The target is a PadR family transcriptional regulator from an Acidobacteriota bacterium.

Target sequence: MTHGKTSFTPGTPLPDHWFHILLALADDNRHGLGIIQEVTAQTDGHIQIWPGMLYLALKRMTDDGLVAETEPPMGFVAGGGRPRFYRITPLGRRACKTEADRHARLVNAARAKRILTRNL

Starting antibody Fv, numbered sequentially along each chain: VH: QVQLVQSGAEVKKPGASVKVSCKAFGYSFRWHFMHWVRQAPGQGLEWVGWINPASGSTKYAQKFQGRVTMTRDTSISTAYMELSRLRSDDTAVYYCARADYNDDSEWLDVWGQGTMVTVSS VL: DIQMTQSPSSVSASVGDRVTIACRASQDIDNALNWYQQRPGKAPQLLIYAASKLQSGVPSRFSGSGSGTDFTLTINSLQPEDFATYYCQQEWTVLWTFGGGTKLEIK

In silico complex, binder last:
């Protein structure tokens, strides 16, 4: 019996910035700045996640079990303290795959309807 | 040696609360979720929930929502499960279990010895 | 919640027999299925994760198969120490569930 609060369920759409964060963590564990940099790189600068937005999303995704804090890499040193590193969980990887599959189906439909003129 | 050691057996009256502890040895407590699973006498295993020791985040099975609280103290590598408003059907052995994982999967590879909680009038 | 149904609830068998235990999920869980063994009076122990992968130290007479909704644990050539209760458990969602268990008894 859920009370008024949205939580993640497999197969439901992710917020766009959650998908980008999960994709950024799919191949490496990263700290907050590293996530922002990877999202920027993987979208050619078209998507930039503000730090406040990032940390709110990470908290909610942590609460939902999509990401988890993990041990920093050996030898990592940052000024002012130790940043938190995040990993994608098995549940998070499944959610990321489901969302990626949804986008792939839309691209296929757009190609079939001749909206797309070449592969992206 | 990876090991989980739980607090001793408890006898409680209906309406009371119980808090079971689970102390971890031999691994980095912060980086593995801790699960709680109970087993009533002669019955199967029932998942209660998990805690993420690094963040303190929790998830509980729906039937325990509002009655269970899981906490931890990372300075002593100890997880806790508190169950309130106890009923006779809460009589069970309560286990803590460490989650291990790889990229695609999660499982419970190390279990505590169990804590018997008896609720009787 | 994903419900996990095990069958049979109990089975009697002899040392040397081959035993098959079934587990059915109420929805597709891909291979997110673990198997545990619980000997009388002991805590459970992991046997198999990801439906088919044996945990370190588990004898090769244990095997797991299946994906989607239907899963099987097979024990070839039963040994005396295999008489125990077996549980499946899904980790597909953040809310985990166990099957009801299958008790394997000596005949």
């Amino acid at each position: 019996m859920t009370h008024g609060k949205t939580s993640f369920t497999p197969g439901t759409p992710l917020p766009d910035h959650w998908f980008h964060i999960l994709l950024a963590l799919a191949d490496d564990n990263r700290h907050g700045l590293g996530i922002i940099q990877e999202v920027t790189a993987q979208t050619d600068g078209h998507i930039q996640i503000w730090p406040g937005m990032l940390y709110l999303a990470l908290k909610r995704m942590t609460d939902d079990g999509l990401v988890a804090e993990t041990e920093p890499p050996m030898g990592f040193v940052a000024g002012g303290g130790r940043p938190r590193f995040y990993r994608i969980t098995p549940l998070g990887r499944r959610a990321c795959k489901t969302e990626a599959d949804r986008h792939a189906r839309l691209v296929n439909a757009a190609r079939a309807k001749r909206i797309l003129t070449r592969n992206l | 040696q990876v090991q989980l050691v739980q607090s001793g057996a408890e006898v409680k009256k209906p309406g009371a609360s119980v808090k079971v502890s689970c102390k971890a040895f031999g691994y980095s407590f912060r980086w593995h979720f801790m699960h709680w699973v109970r087993q009533a006498p002669g019955q199967g295993l029932e998942w209660v929930g998990w805690i993420n020791p690094a963040s303190g985040s929790t998830k509980y099975a729906q039937k325990f929502q509002g009655r269970v609280t899981m906490t931890r103290d990372t300075s002593i590598s100890t997880a806790y499960m508190e169950l309130s408003r106890l009923r006779s059907d809460d009589t069970a052995v309560y286990y803590c279990a460490r989650a291990d994982y790889n990229d695609d999967s999660e499982w419970l590879d190390v279990w505590g010895q169990g804590t018997m909680v008896t609720v009787s009038s | 919640d994903i419900q996990m149904t095990q069958s049979p609830s109990s089975v009697s068998a002899s040392v040397g027999d081959r035993v098959t235990i079934a587990c059915r999920a109420s929805q597709d869980i891909d291979n997110a299925l673990n198997w545990y063994q619980q000997r009388p009076g002991k805590a459970p122990q992991l046997l198999i994760y990801a439906a088919s992968k044996l945990q370190s130290g588990v004898p090769s007479r244990f095997s797991g198969s299946g994906s989607g909704t239907d899963f099987t644990l097979t024990i070839n050539s039963l040994q005396p120490e295999d008489f125990a209760t077996y549980y499946c458990q899904q980790e597909w969602t953040v809310l985990w569930t166990f099957g009801g268990g299958t008790k394997l008894e000596i005949k």

Every structure and effect on binding described here is predicted by computation, not measured.

The first candidate, heavy D103->K, is predicted to stabilize the complex. In CDR-H3, the aspartate makes a backbone hydrogen bond to target R93, and the lysine keeps it while also resting against that arginine. Light W92 gains contact with target P10, and light L95 with target S7. Charge alone would favor aspartate beside arginine, so the benefit may come from a better fit. This candidate becomes the parent, the design on which further changes are made.

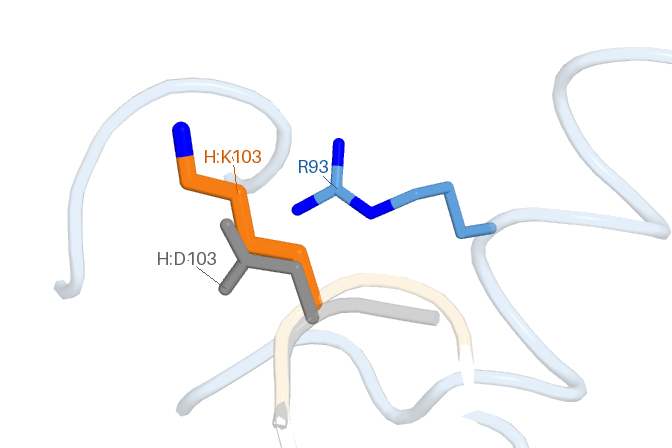
Heavy D103->K beside target R93, with the old side chain in gray, the new one in orange and the target residue in blue. Throughout, dashed lines are the polar contacts of just the one model drawn; the discussion ignores those that don't recur across predictions.

Heavy N52->W + light E91->Q is predicted to destabilize the complex greatly. In the parent, heavy N52 in CDR-H2 only grazes target T62 and A68, while light E91 in CDR-L3 holds target R94 through a salt bridge and a backbone hydrogen bond. The candidate cannot be placed reliably on the target, so its contacts are unknown. Crowding by tryptophan and the loss of a negative charge are both plausible causes.

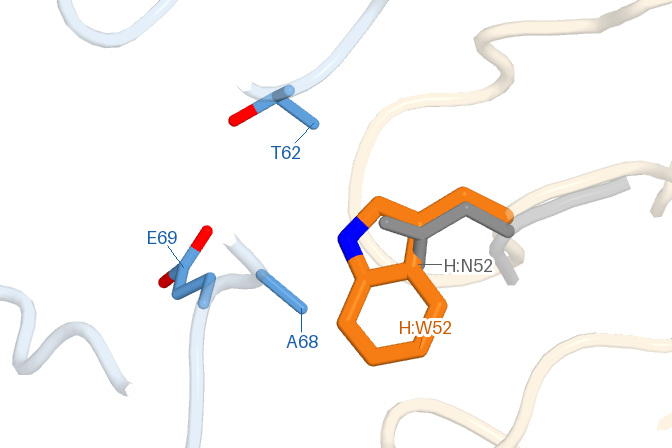
Heavy N52->W with target T62, A68 and E69.

With heavy K103->Y, the prediction is a strongly destabilized complex. Tyrosine retains both the backbone hydrogen bond and the packing with target R93, although the light chain loses its contacts with target P10 and S7. A rigid ring may suit this loop less well than a flexible lysine, but the local contacts do not explain so large a penalty. The parent keeps its lysine.

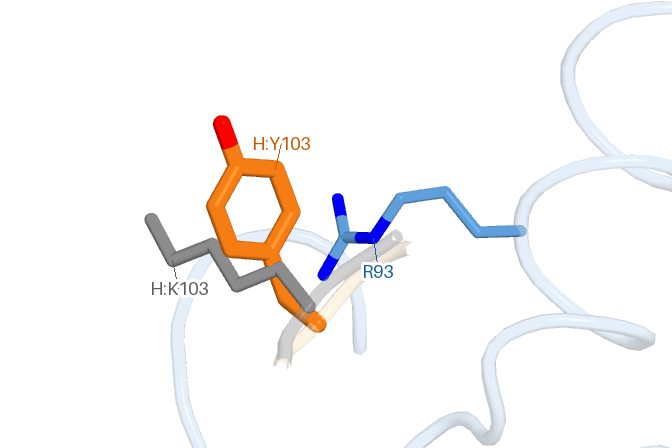
Heavy K103->Y next to target R93.

Heavy S55->N + heavy Y101->W is predicted to destabilize the complex. Position 55 in CDR-H2 brushes target T62 with either side chain, and either ring at 101 in CDR-H3 lies against target R87. Elsewhere, heavy W31 reaches target P72 and heavy K59 gains a hydrogen bond to the backbone of target D63, but heavy W50 leaves target G65 and light V94 leaves target L91. This suggests a less favorable seating of the antibody, which either change could cause.

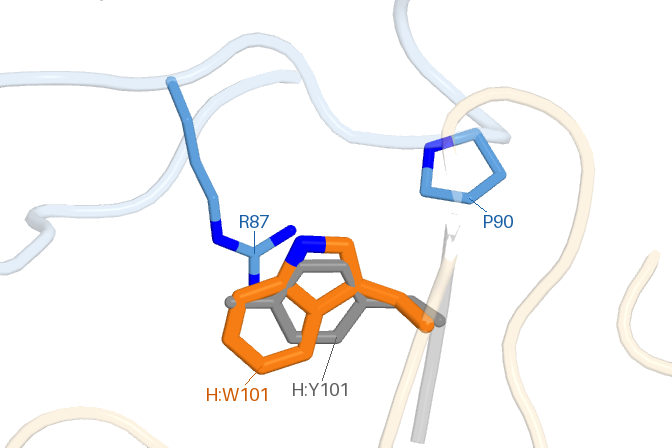
Heavy Y101->W with target R87 and P90.

The single change heavy W31->N is predicted to destabilize the complex severely. The parent's tryptophan, in CDR-H1, spreads across target E69, T70 and E71. No dependable structure emerges with asparagine, but a small polar side chain probably cannot replace the broad surface that the ring lays over this stretch.

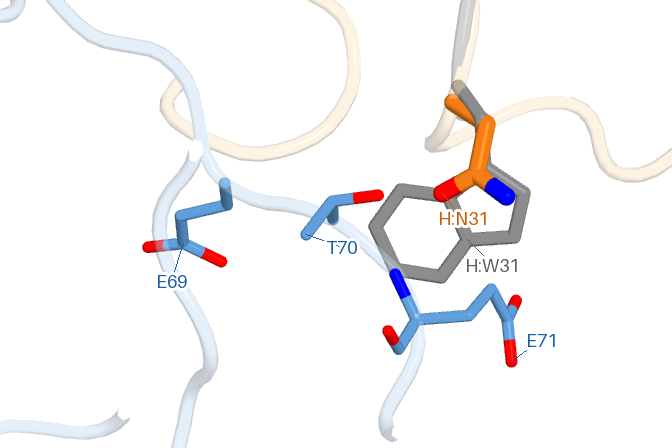
Heavy W31->N with target E69, T70 and E71.

For heavy S55->G + heavy K103->Y, a large destabilization is predicted. Glycine gives up the faint contact with target T62, while tyrosine keeps the lysine's contacts with target R93. Target D63 loses its hydrogen bond from heavy S57 and gains one, at its backbone, from heavy K59. Light L95 also leaves target S7. Since the tyrosine is very costly alone, this candidate says little about the glycine.

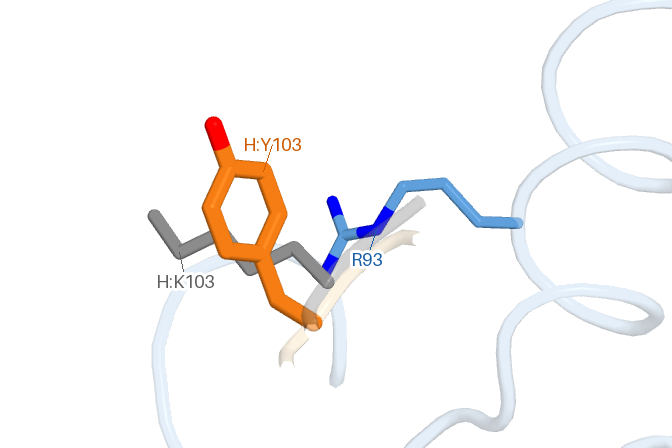
Heavy K103->Y shown with target R93.

Heavy R30->N + heavy Y101->R is expected to destabilize the complex. In CDR-H1, the parent's R30 forms a salt bridge with target E69, whereas asparagine finds no lasting partner. The arginine at heavy 101 still lies against target R87, but brings two positive charges together. Lost attraction and added repulsion may both contribute, and the paired changes cannot be weighed separately.

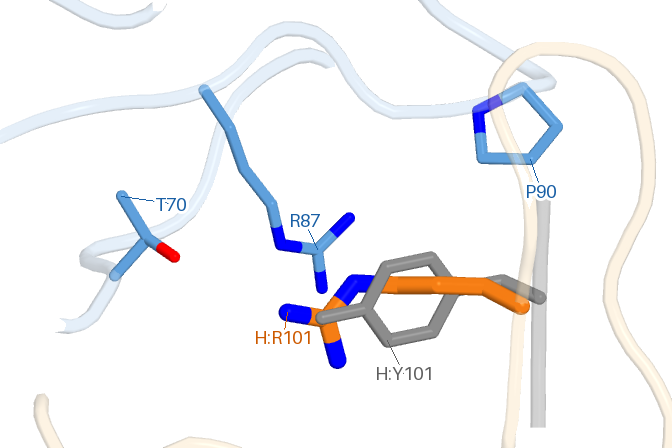
Heavy Y101->R with target T70, R87 and P90.

The next candidate, heavy F33->Y + light W92->D, is predicted to destabilize the complex sharply. Either ring at heavy 33, in CDR-H1, sits against target A68. In CDR-L3, light W92 packs against target P10 and R94 and makes a backbone hydrogen bond to R94; aspartate trades all this for a salt bridge to R94. The salt bridges from heavy R30 to target E69 and from heavy K59 to target D64 disappear, as does heavy W50's contact with target G65, though heavy K59 now bonds to the backbone of target D63. One new charge pair apparently cannot repay these losses, whichever change causes them.

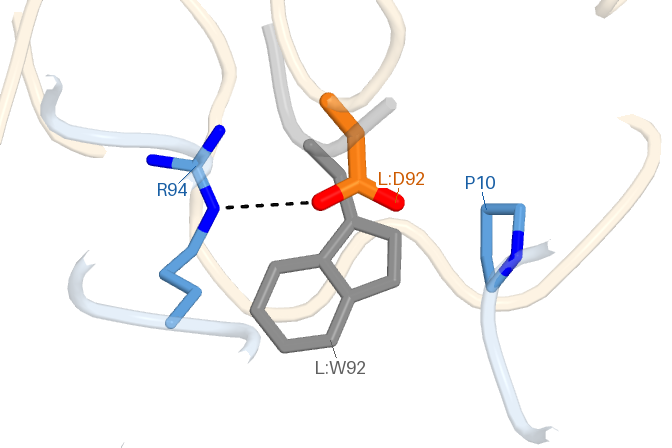
Light W92->D with target P10 and R94.

Light E91->D + light L95->R, both in CDR-L3, gives a predicted destabilization. Aspartate keeps the backbone hydrogen bond to target R94 but loses the salt bridge, probably because it is one carbon shorter than glutamate. Arginine at 95 does not maintain the leucine's contact with target S7, and light W92 parts from target P10. New contacts from heavy E106 to target P90 and from heavy K59 to the backbone of target D63 appear insufficient to compensate.

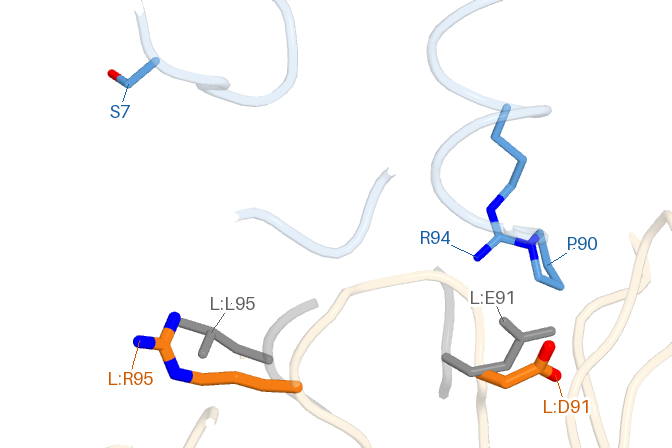
Light E91->D + light L95->R with target S7, P90 and R94.

Heavy R30->Y + heavy N102->M is predicted to leave the complex far less stable. Tyrosine merely skims target E69, where arginine makes a salt bridge, and position 102 in CDR-H3 stays in marginal contact with target P90. Both candidates that replace heavy R30 fare worse, which suggests that its bridge matters, although each carries a second change.

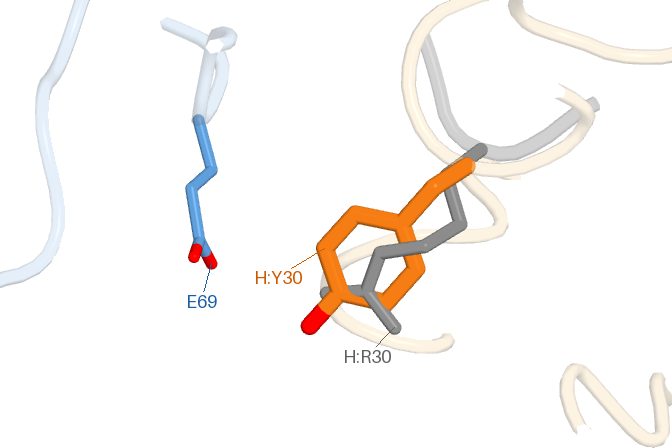
Heavy R30->Y beside target E69.

Combining heavy T58->A + heavy E106->R is predicted to destabilize the complex greatly. In the parent, T58 in CDR-H2 hardly meets target D63, and E106 in CDR-H3 hardly meets target P90. The candidate has no trustworthy modelled arrangement, and those faint contacts do not explain the result. Reversing a charge near target R94 could cause repulsion, or either change could disturb its loop.

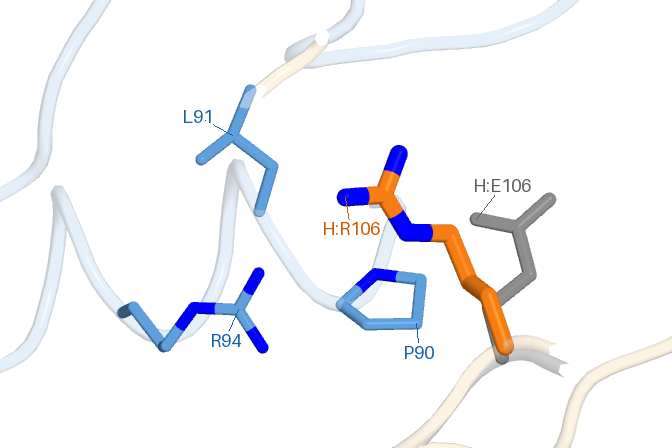
Heavy E106->R with target P90, L91 and R94.

Heavy S28->G is predicted to stabilize the complex. Neither residue at this CDR-H1 position makes persistent contact with the target, so the contacts offer no explanation. Glycine permits backbone angles that other residues resist, and might help the loop present heavy R30 and W31. This candidate becomes the parent, carrying heavy G28 alongside K103.

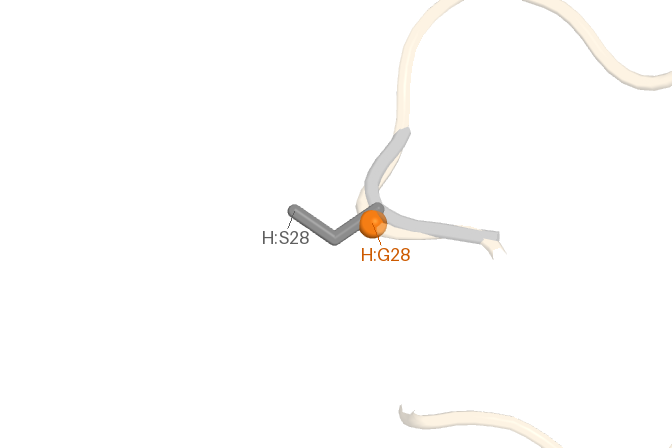
Heavy S28->G, with no target residue near enough to be drawn.

With heavy S55->A + heavy S105->N, the complex is predicted to be stabilized. Alanine grazes target T62 as serine does, while asparagine in CDR-H3 extends a glancing contact with target P90 to include R94. Neighboring heavy D104 gains a backbone hydrogen bond to target R94, a possible source of the benefit, though neither change is tested alone. The light chain's contacts with target P10 and S7 vanish, so they appear dispensable. Both changes pass into the parent.

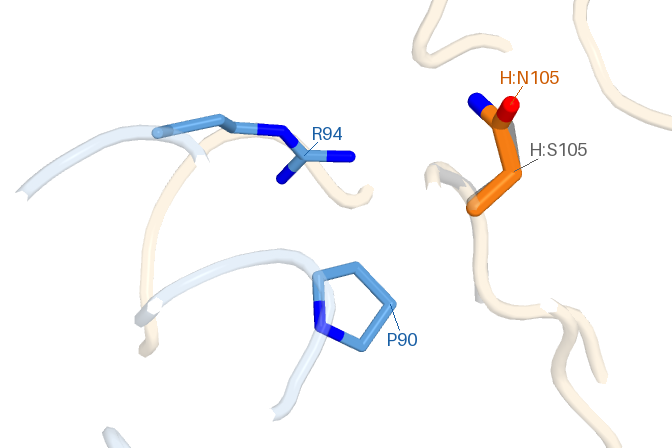
Heavy S105->N with target P90 and R94.

Heavy S57->K + light V94->D is predicted to destabilize the complex strongly. In CDR-H2, lysine replaces the serine's hydrogen bond to target D63 with simple packing and forms no salt bridge there. In CDR-L3, aspartate still meets target L91, putting a charge against a hydrophobic side chain that valine matches well. Heavy W50 also loses target G65, and heavy K59 loses its bridge to target D64. Either change could be responsible, and the parent stands.

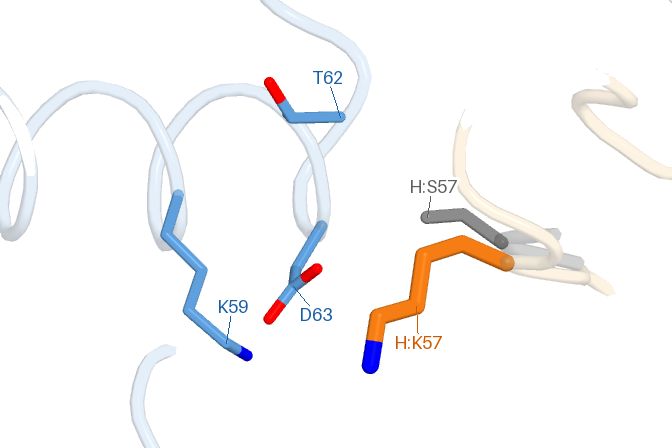
Heavy S57->K with the target's K59, T62 and D63.

The best design overall carries heavy S28->G + heavy S55->A + heavy D103->K + heavy S105->N. Its interface is modelled with confidence, and its complex is predicted to be far more stable than that of the starting design.

Final sequence: VH: QVQLVQSGAEVKKPGASVKVSCKAFGYGFRWHFMHWVRQAPGQGLEWVGWINPAAGSTKYAQKFQGRVTMTRDTSISTAYMELSRLRSDDTAVYYCARADYNKDNEWLDVWGQGTMVTVSS VL: DIQMTQSPSSVSASVGDRVTIACRASQDIDNALNWYQQRPGKAPQLLIYAASKLQSGVPSRFSGSGSGTDFTLTINSLQPEDFATYYCQQEWTVLWTFGGGTKLEIK

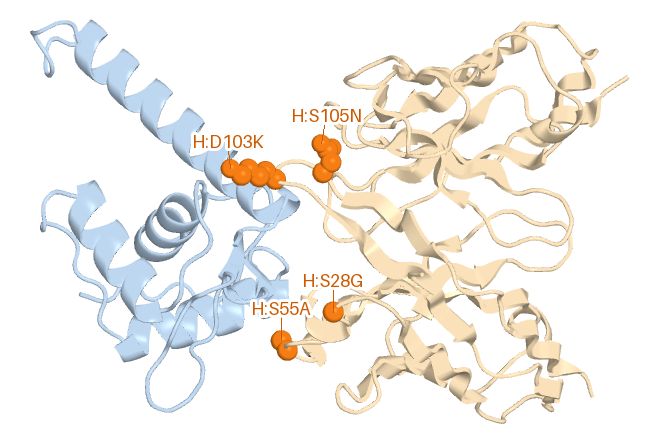
The whole final complex, with the target in pale blue, the antibody in pale orange and the side chains that differ from the start as orange spheres.

The predictions favor a binder that combines aromatic packing with well-placed charges. Heavy W31 covering target E69 to E71 has the clearest support, since replacing it alone is very costly. Around it, heavy F33, W50 and Y101 meet target A68, G65 and R87, and heavy A54 rests against target E69. The target's acidic residues pair with positive or polar partners: E69 with heavy R30, D64 with heavy K59, and D63 with the small hydroxyl side chain of heavy S57.

Along the target helix bearing L91, R93 and R94, the favored partners are hydrophobic light V94 at L91, heavy K103 and acidic heavy D104 at R93, and light E91 and W92 at R94, supported by backbone hydrogen bonds. At the margins, the predictions favor glycine at heavy 28 and the combination of heavy A55 and N105.

They disfavor asparagine at heavy 31 and tyrosine at heavy 103. Less certainly, because the evidence comes from paired changes, they also disfavor shortening or neutralizing light E91, removing heavy R30, exchanging light W92 for an acid, facing target R87 with another arginine, and setting a charge against target L91.